# Side-chain swaps in a minibinder against PduJ

The target was the bacterial microcompartment shell protein PduJ.

Target sequence: MNNALGLVETKGLVGAIEAADAMVKSANVQLVGYEKIGSGLVTVMVRGDVGAVKAAVDAGSAAASVVGEVKSCHVIPRPHSDVEAILPKSA

Starting binder sequence: SEEERERVIAEYKVKAARIVEQVGEDLLERNPGISKKEFDATMARKYKVLMRMFIKKYEAENQ

Predicted complex (target, then binder):
Amino acid sequence: MNNALGLVETKGLVGAIEAADAMVKSANVQLVGYEKIGSGLVTVMVRGDVGAVKAAVDAGSAAASVVGEVKSCHVIPRPHSDVEAILPKSA
Amino acid sequence: SEEERERVIAEYKVKAARIVEQVGEDLLERNPGISKKEFDATMARKYKVLMRMFIKKYEAENQ
């Protein structure tokens, strides 16, 4: 199971929507959701192979920056196996 | 099931901490000049995001 995790954090929902749209259009990644944590901050999360996730995060942060502020972005190439709650179940 | 919820949340806390460690390693590699204050604030935000995601997904699966 080689599913990287990508995160893009924006100030505001508009930026998050733009990021999510660009991420799924630019690479073969699965949007696993978004979470609002207050202060207008929204984090969008995607999964896929490491190359796809890196491309998605780059595209998503670029798109979100046009309409707002990107607070942070991260790629975790090989999340610990303990993250099954986010990852698709496979044997 | 509700007693099991508390046990599952404790497991999520451990898992979230492990993911946050990986985020921290990535952050330091990409931004080695980051202040301790900004680093700690970022880790706390990522922990909160992950816990919200885990709990929301758990509740959807056990409604």
């Amino acid at each position: 199971m080689n599913n990287a995790l990508g995160l893009v954090e924006t100030k505001g929902l508009v930026g998050a929507i733009e990021a999510a749209d660009a991420m799924v259009k630019s690479a073969n990644v699965q949007l696993v959701g978004y979470e609002k944590i207050g202060s207008g901050l929204v984090t969008v999360m995607v999964r896929g192979d490491v190359g796809a996730v890196k491309a998605a995060v780059d595209a998503g942060s670029a798109a979100a920056s046009v309409v707002g502020e990107v607070k942070s972005c991260h790629v975790i190439p090989r999340p610990h196996s303990d993250v099954e709650a986010i990852l698709p179940k496979s044997a | 099931s509700e007693e099991e919820r508390e046990r599952v949340i404790a497991e999520y806390k451990v898992k979230a901490a492990r993911i946050v460690e990986q985020v921290g390693e990535d952050l330091l590699e990409r931004n080695p000049g980051i202040s301790k204050k900004e680093f700690d604030a970022t880790m706390a935000r990522k922990y909160k995001v992950l816990m919200r995601m885990f709990i929301k997904k758990y509740e959807a699966e056990n409604q």

All structures and changes in binding were predicted computationally, and none was checked by measurement.

## 1. L50F

L50, on binder helix 2, had no consistent contact with the target. The swap was predicted to strengthen binding greatly and entered the parent sequence. F50 rested against target L5, L7 and L87, suggesting that the larger ring reached a hydrophobic patch that leucine could not.

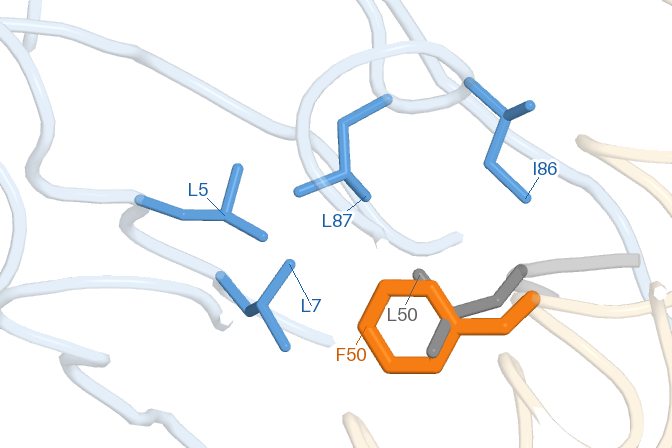
L50F with target L5, L7, I86 and L87, showing the old side chain in gray, the new one in orange and target residues in blue. Here and below, any dashes link polar atoms that lie close in one sampled model; the text counts only contacts that most of the models share.

## 2. V23I, R52K, M53L

On helix 1, V23 touched target H74 and I76. On helix 2, R52 lay against target I37, and M53 against E35, M45 and P88. Together the swaps were predicted to be beneficial, and all were kept. I23 additionally reached target L7, K52 hydrogen-bonded to the K36 backbone, and L53 exchanged P88 for I86 and L87. Fuller hydrophobic packing may have helped, though no single swap could be credited.

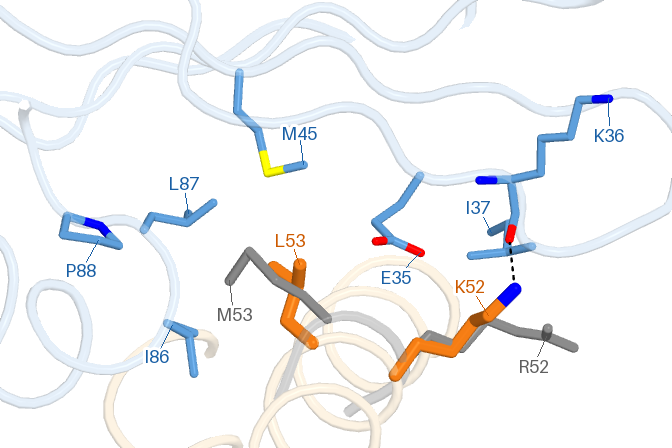
M53L and R52K with target E35, K36, I37, M45 and I86 to P88.

## 3. L27Y

L27, on helix 1, leaned on target H74. Tyrosine was predicted to be strongly deleterious and was dropped. Y27 only grazed target S72, C73 and H74, while binder Q22 lost its hold on target I76 and the R78 backbone. The bulky ring may have displaced the helix.

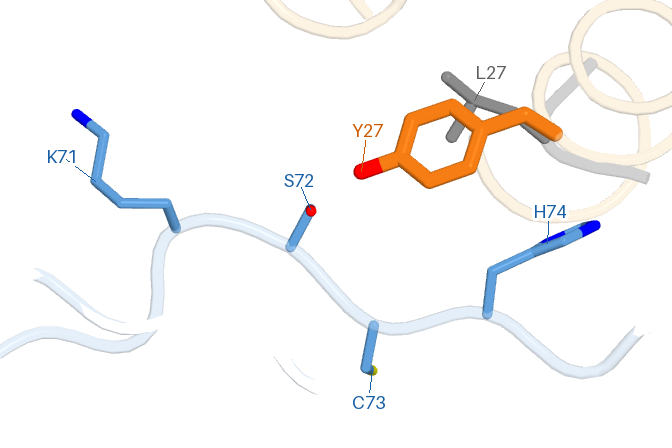
L27Y beside target K71 to H74.

## 4. Q22M, D26L, L53F

Binder Q22 touched target I76, P79 and H80 and hydrogen-bonded to the R78 and H80 backbone. D26 brushed target H74 and V75, and L53 met E35, M45, I86 and L87. The combination was predicted to weaken binding greatly, so the parent sequence stood. No reliable bound arrangement emerged, leaving the cause unresolved, although methionine could not have supplied glutamine's hydrogen bonds.

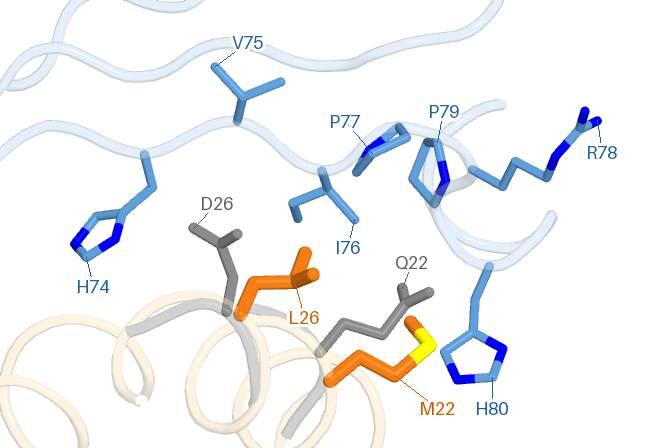
Q22M and D26L, overlaid on the parent sequence's pose, with target H74 to H80.

## 5. L53P

Binder L53 sat among target E35, M45, I86 and L87. Proline was predicted to be deleterious and was not kept. Of those partners, P53 retained only E35. Its shorter reach probably cost hydrophobic packing, and its lack of a backbone NH may have disturbed helix 2.

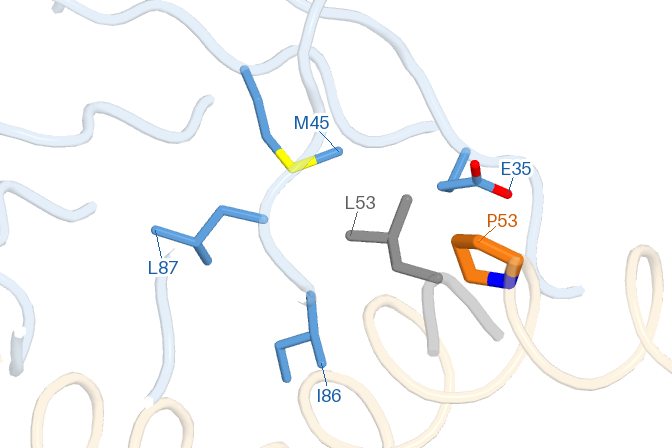
L53P with target E35, M45, I86 and L87.

## 6. R18N, R45W, L53Y

R18, on helix 1, touched target H80 and formed a salt bridge with D82. R45, on helix 2, paired with target E9 and lay along I37 and K71, while L53 occupied the patch around target M45. A large loss of binding was predicted, and the swaps were discarded. The binder could not be placed with confidence. Removing both arginines from acidic partners was a plausible cause, but was inseparable from the change at 53.

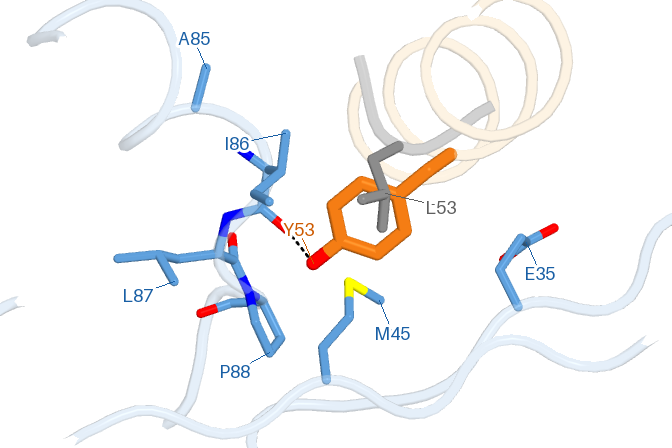
L53Y with target E35, M45 and A85 to P88.

## 7. I55L

I55, on helix 2, made no lasting contact with the target. The swap was predicted to be neutral, and the parent sequence kept isoleucine. L55 also stayed off the interface, where exchanging similar side chains presumably mattered little.

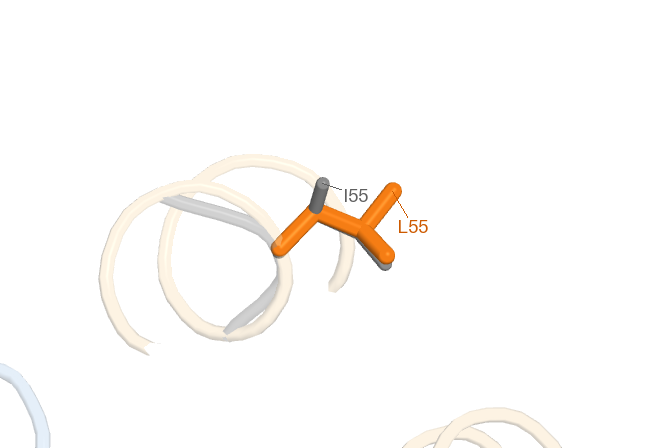
I55L, with no target residue near enough to draw.

## 8. R45L, F50Y, F54L

Along helix 2, R45 paired with target E9, F50 touched target L5, L7 and I86, and F54 also met I86. This set was predicted to be strongly deleterious and was dropped. L45 disengaged from the target, Y50 gave up L5 and L7 while hydrogen-bonding to E9, and L54 touched A85 and I86. The lost salt bridge and a hydroxyl added at a hydrophobic site could both have contributed.

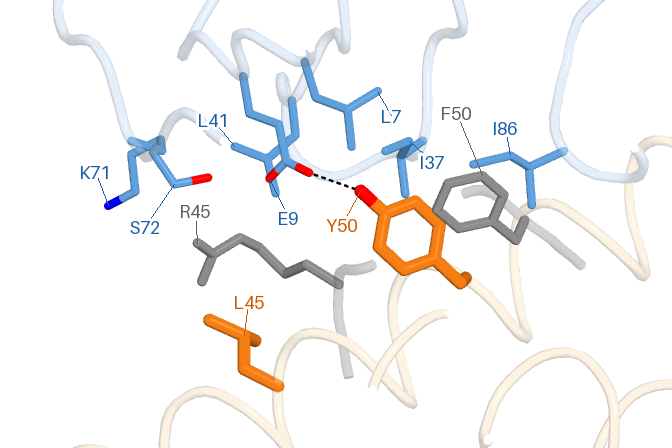
F50Y and R45L with target residues including L7, E9, I37 and I86.

## 9. R45Q

Binder R45 lay across target I37 and K71, its charge paired with E9. Glutamine was predicted to weaken binding greatly, so arginine stayed. Q45 still touched I37 and hydrogen-bonded to E9, which suggested that a shorter, neutral donor could not replace arginine's charge and reach.

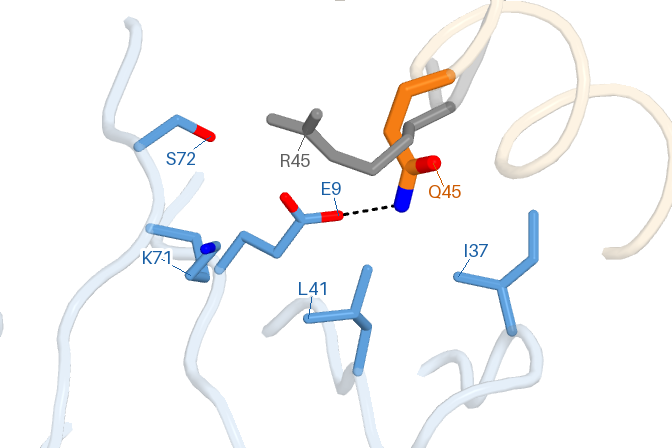
R45Q with target E9, I37, L41, K71 and S72.

## 10. I23Q, R45G, K48L

Binder I23 contacted target L7, H74 and I76, R45 bridged to target E9, and K48 rested on target I37. The swaps were predicted to be highly deleterious and were set aside. There was no dependable model of the complex to inspect. Losing R45 was a likely contributor given trial 9, and glycine also tends to destabilize helices.

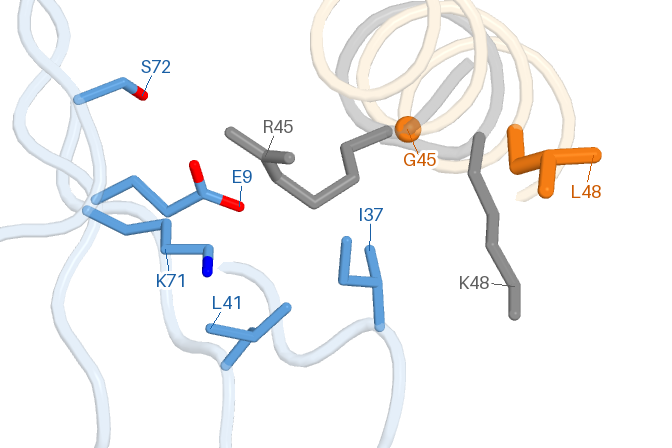
R45G and K48L, overlaid on the parent sequence's pose, with target E9, I37, L41, K71 and S72.

## 11. I23S, D26T, K46L

On helix 1, I23 touched target L7, H74 and I76, and D26 skimmed H74 and V75. On helix 2, K46 formed a salt bridge with target E9, hydrogen-bonded to S72 and touched H74. The trio was predicted to strengthen binding and joined the parent sequence.

S23 hydrogen-bonded to target H74 and kept I76, T26 bonded to the V75 backbone and met P77, and L46 lay against H74. Binder R30 traded its bonds to target C73 and H74 for a salt bridge with D58. Small hydroxyl side chains may have suited this target strand well enough to offset lysine's lost bonds, though no swap was tested alone.

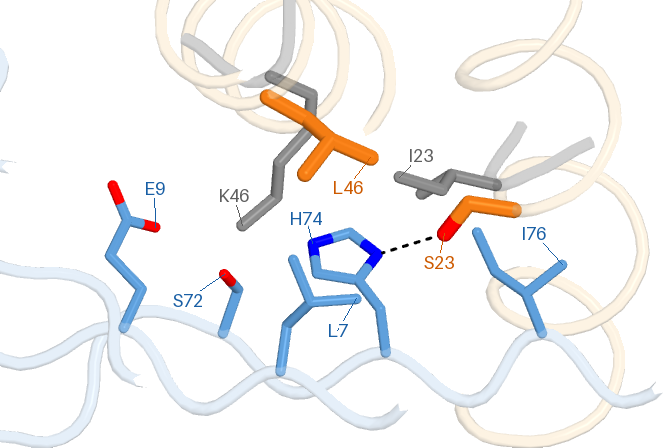
I23S and K46L with target L7, E9, S72, H74 and I76.

## 12. Q22L

Binder Q22 nestled against target I76, P79 and H80, bonding to the loop backbone at R78 and H80. With leucine, binding was predicted to weaken sharply, and the swap was rejected. L22 made only glancing contact with H80, and binder R18 and S23 lost their bonds to target D82 and H74, respectively. The glutamine amide probably anchored helix 1 to the loop.

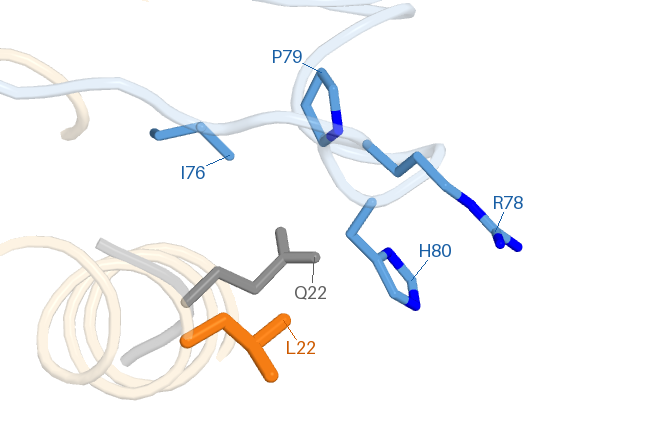
Q22L with target I76, R78, P79 and H80.

## 13. R45K, L46Q, K52W

Binder R45 engaged target E9 and I37, L46 touched target H74, and K52 met target I37 and the K36 backbone. The variant was predicted to be strongly deleterious and was not carried forward. Its placement was too uncertain to yield contacts. Keeping a positive charge at 45 did not suffice in this combination, but either of the other swaps could have been responsible.

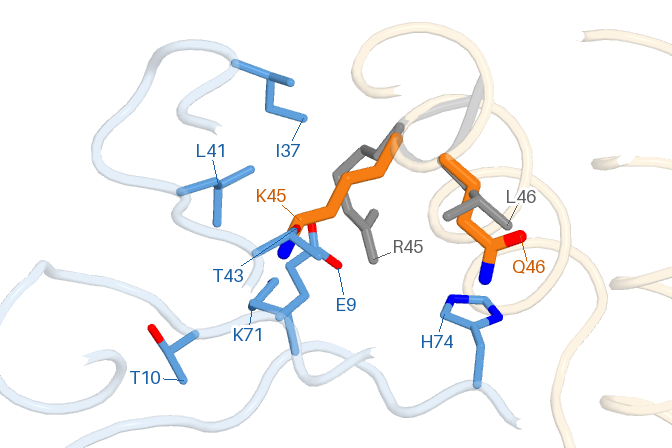
R45K and L46Q, overlaid on the parent sequence's pose, with target residues including E9, I37 and H74.

## 14. K15R, V49F, K56Y

K15, on helix 1, touched target D82. On helix 2, V49 sat among target E35, I37 and M45, and K56 formed a salt bridge with E35. These swaps were predicted to weaken binding greatly, leaving the parent sequence unchanged. No trustworthy pose was obtained, so crowding at 49 and loss of the charge at 56 remained only possible explanations.

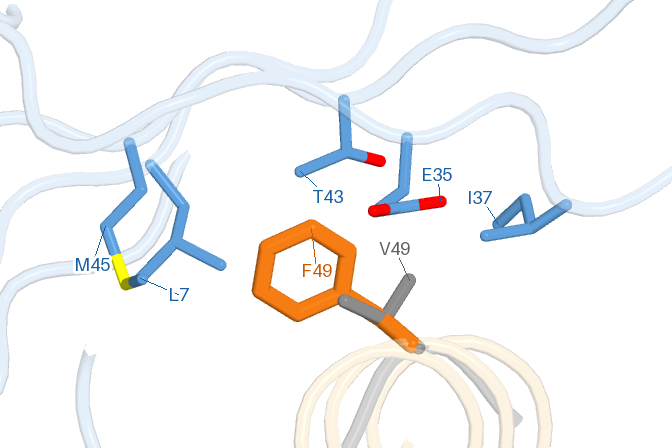
V49F with target L7, E35, I37, T43 and M45.

## 15. R45Y

Binder R45 paired with target E9 and rested on I37. Tyrosine alone was predicted to be highly deleterious and was discarded. The complex could not be modelled reliably, but as with glutamine, the result fitted a need for a long, positive side chain beside E9.

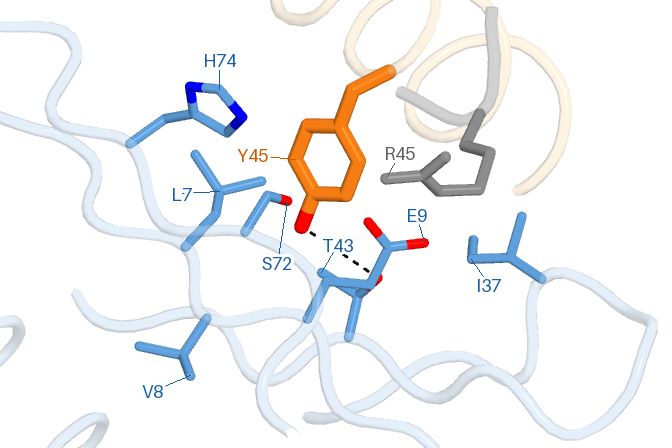
R45Y with target L7 to E9, I37, T43, S72 and H74.

## 16. T26D, L53M, K56L

Binder T26 engaged target P77 and the V75 backbone, L53 touched target E35, M45, I86 and L87, and K56 paired with E35. Much weaker binding was predicted, and none of the swaps was kept. D26 still bonded to V75 but left P77, M53 preserved leucine's partners, and L56 scarcely reached E35. Binder K52 took up a salt bridge with E35, while R30 lost its own with target D58. The contacts hinted at positions 26 and 56 more than 53, without isolating a cause.

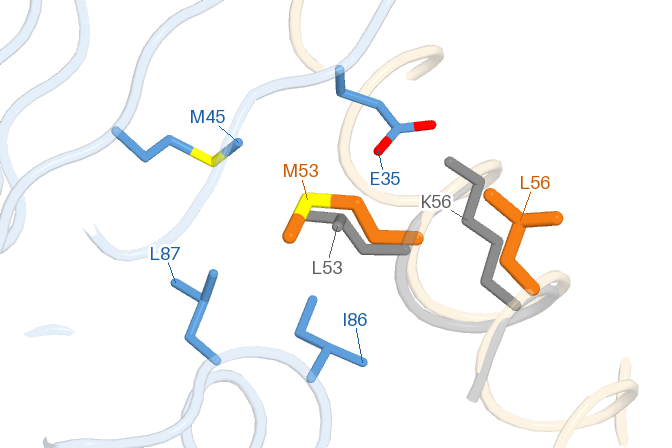
L53M and K56L with target E35, M45, I86 and L87.

## 17. K15A, S23N, F54S

Binder K15 touched target D82, S23 engaged target H74 and I76, and F54 lay on target I86. The set was predicted to be strongly deleterious and was dropped. A15 met target V83 and I86, N23 kept the H74 hydrogen bond but left I76, and S54 still touched I86. These modest contact changes did not explain so large a loss.

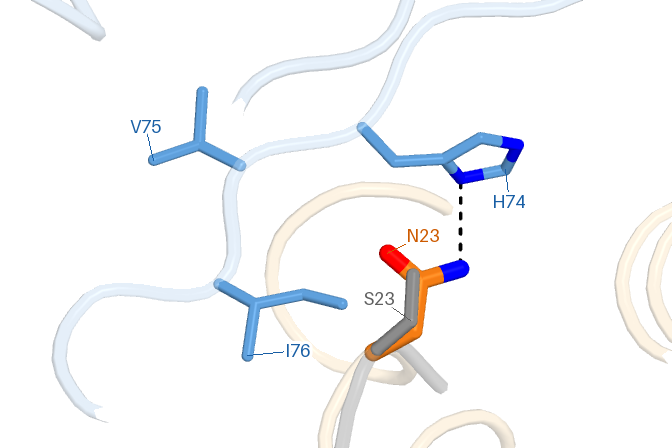
S23N with target H74, V75 and I76.

## Final design and what the predictions favored

The best design came from trial 11 and carried L50F, R52K, M53L, V23S (by way of isoleucine), D26T and K46L. It was predicted to bind far more strongly than the starting design, with a confidently modelled interface.

Final binder sequence: SEEERERVIAEYKVKAARIVEQSGETLLERNPGISKKEFDATMARLYKVFMKLFIKKYEAENQ

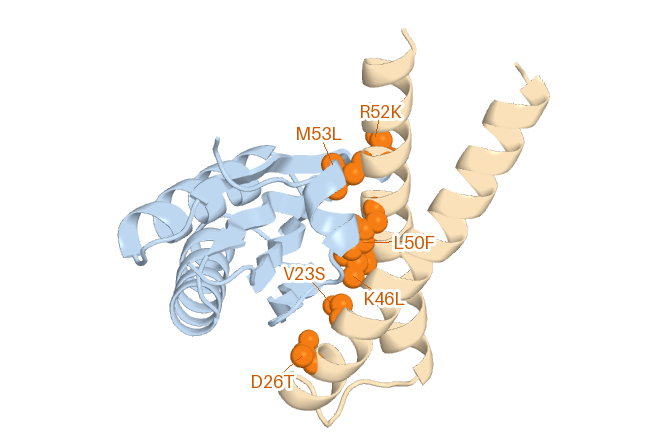
The final complex, with the target in pale blue, the binder in pale orange and side chains that differ from the start as orange spheres.

On binder helix 1, the predictions favored polar side chains along the target's H74 to H80 stretch. The clearest case was Q22, whose amide bonded to the loop backbone. Serine at 23 and threonine at 26 were favored as a group with leucine at 46, while R18 and R30 paired with target D82 and D58.

On helix 2, they favored arginine at 45 against target E9 and phenylalanine at 50 in the hydrophobic patch around target L5 and I86, each supported by single swaps. Aliphatic V49 and L53 covered target M45, F54 met I86, and K56 paired with E35, though the evidence for these came mostly from combined swaps.

The changes to avoid, by these predictions, were replacing R45, removing the amide at 22, putting a bulky tyrosine at 27 and introducing proline at 53.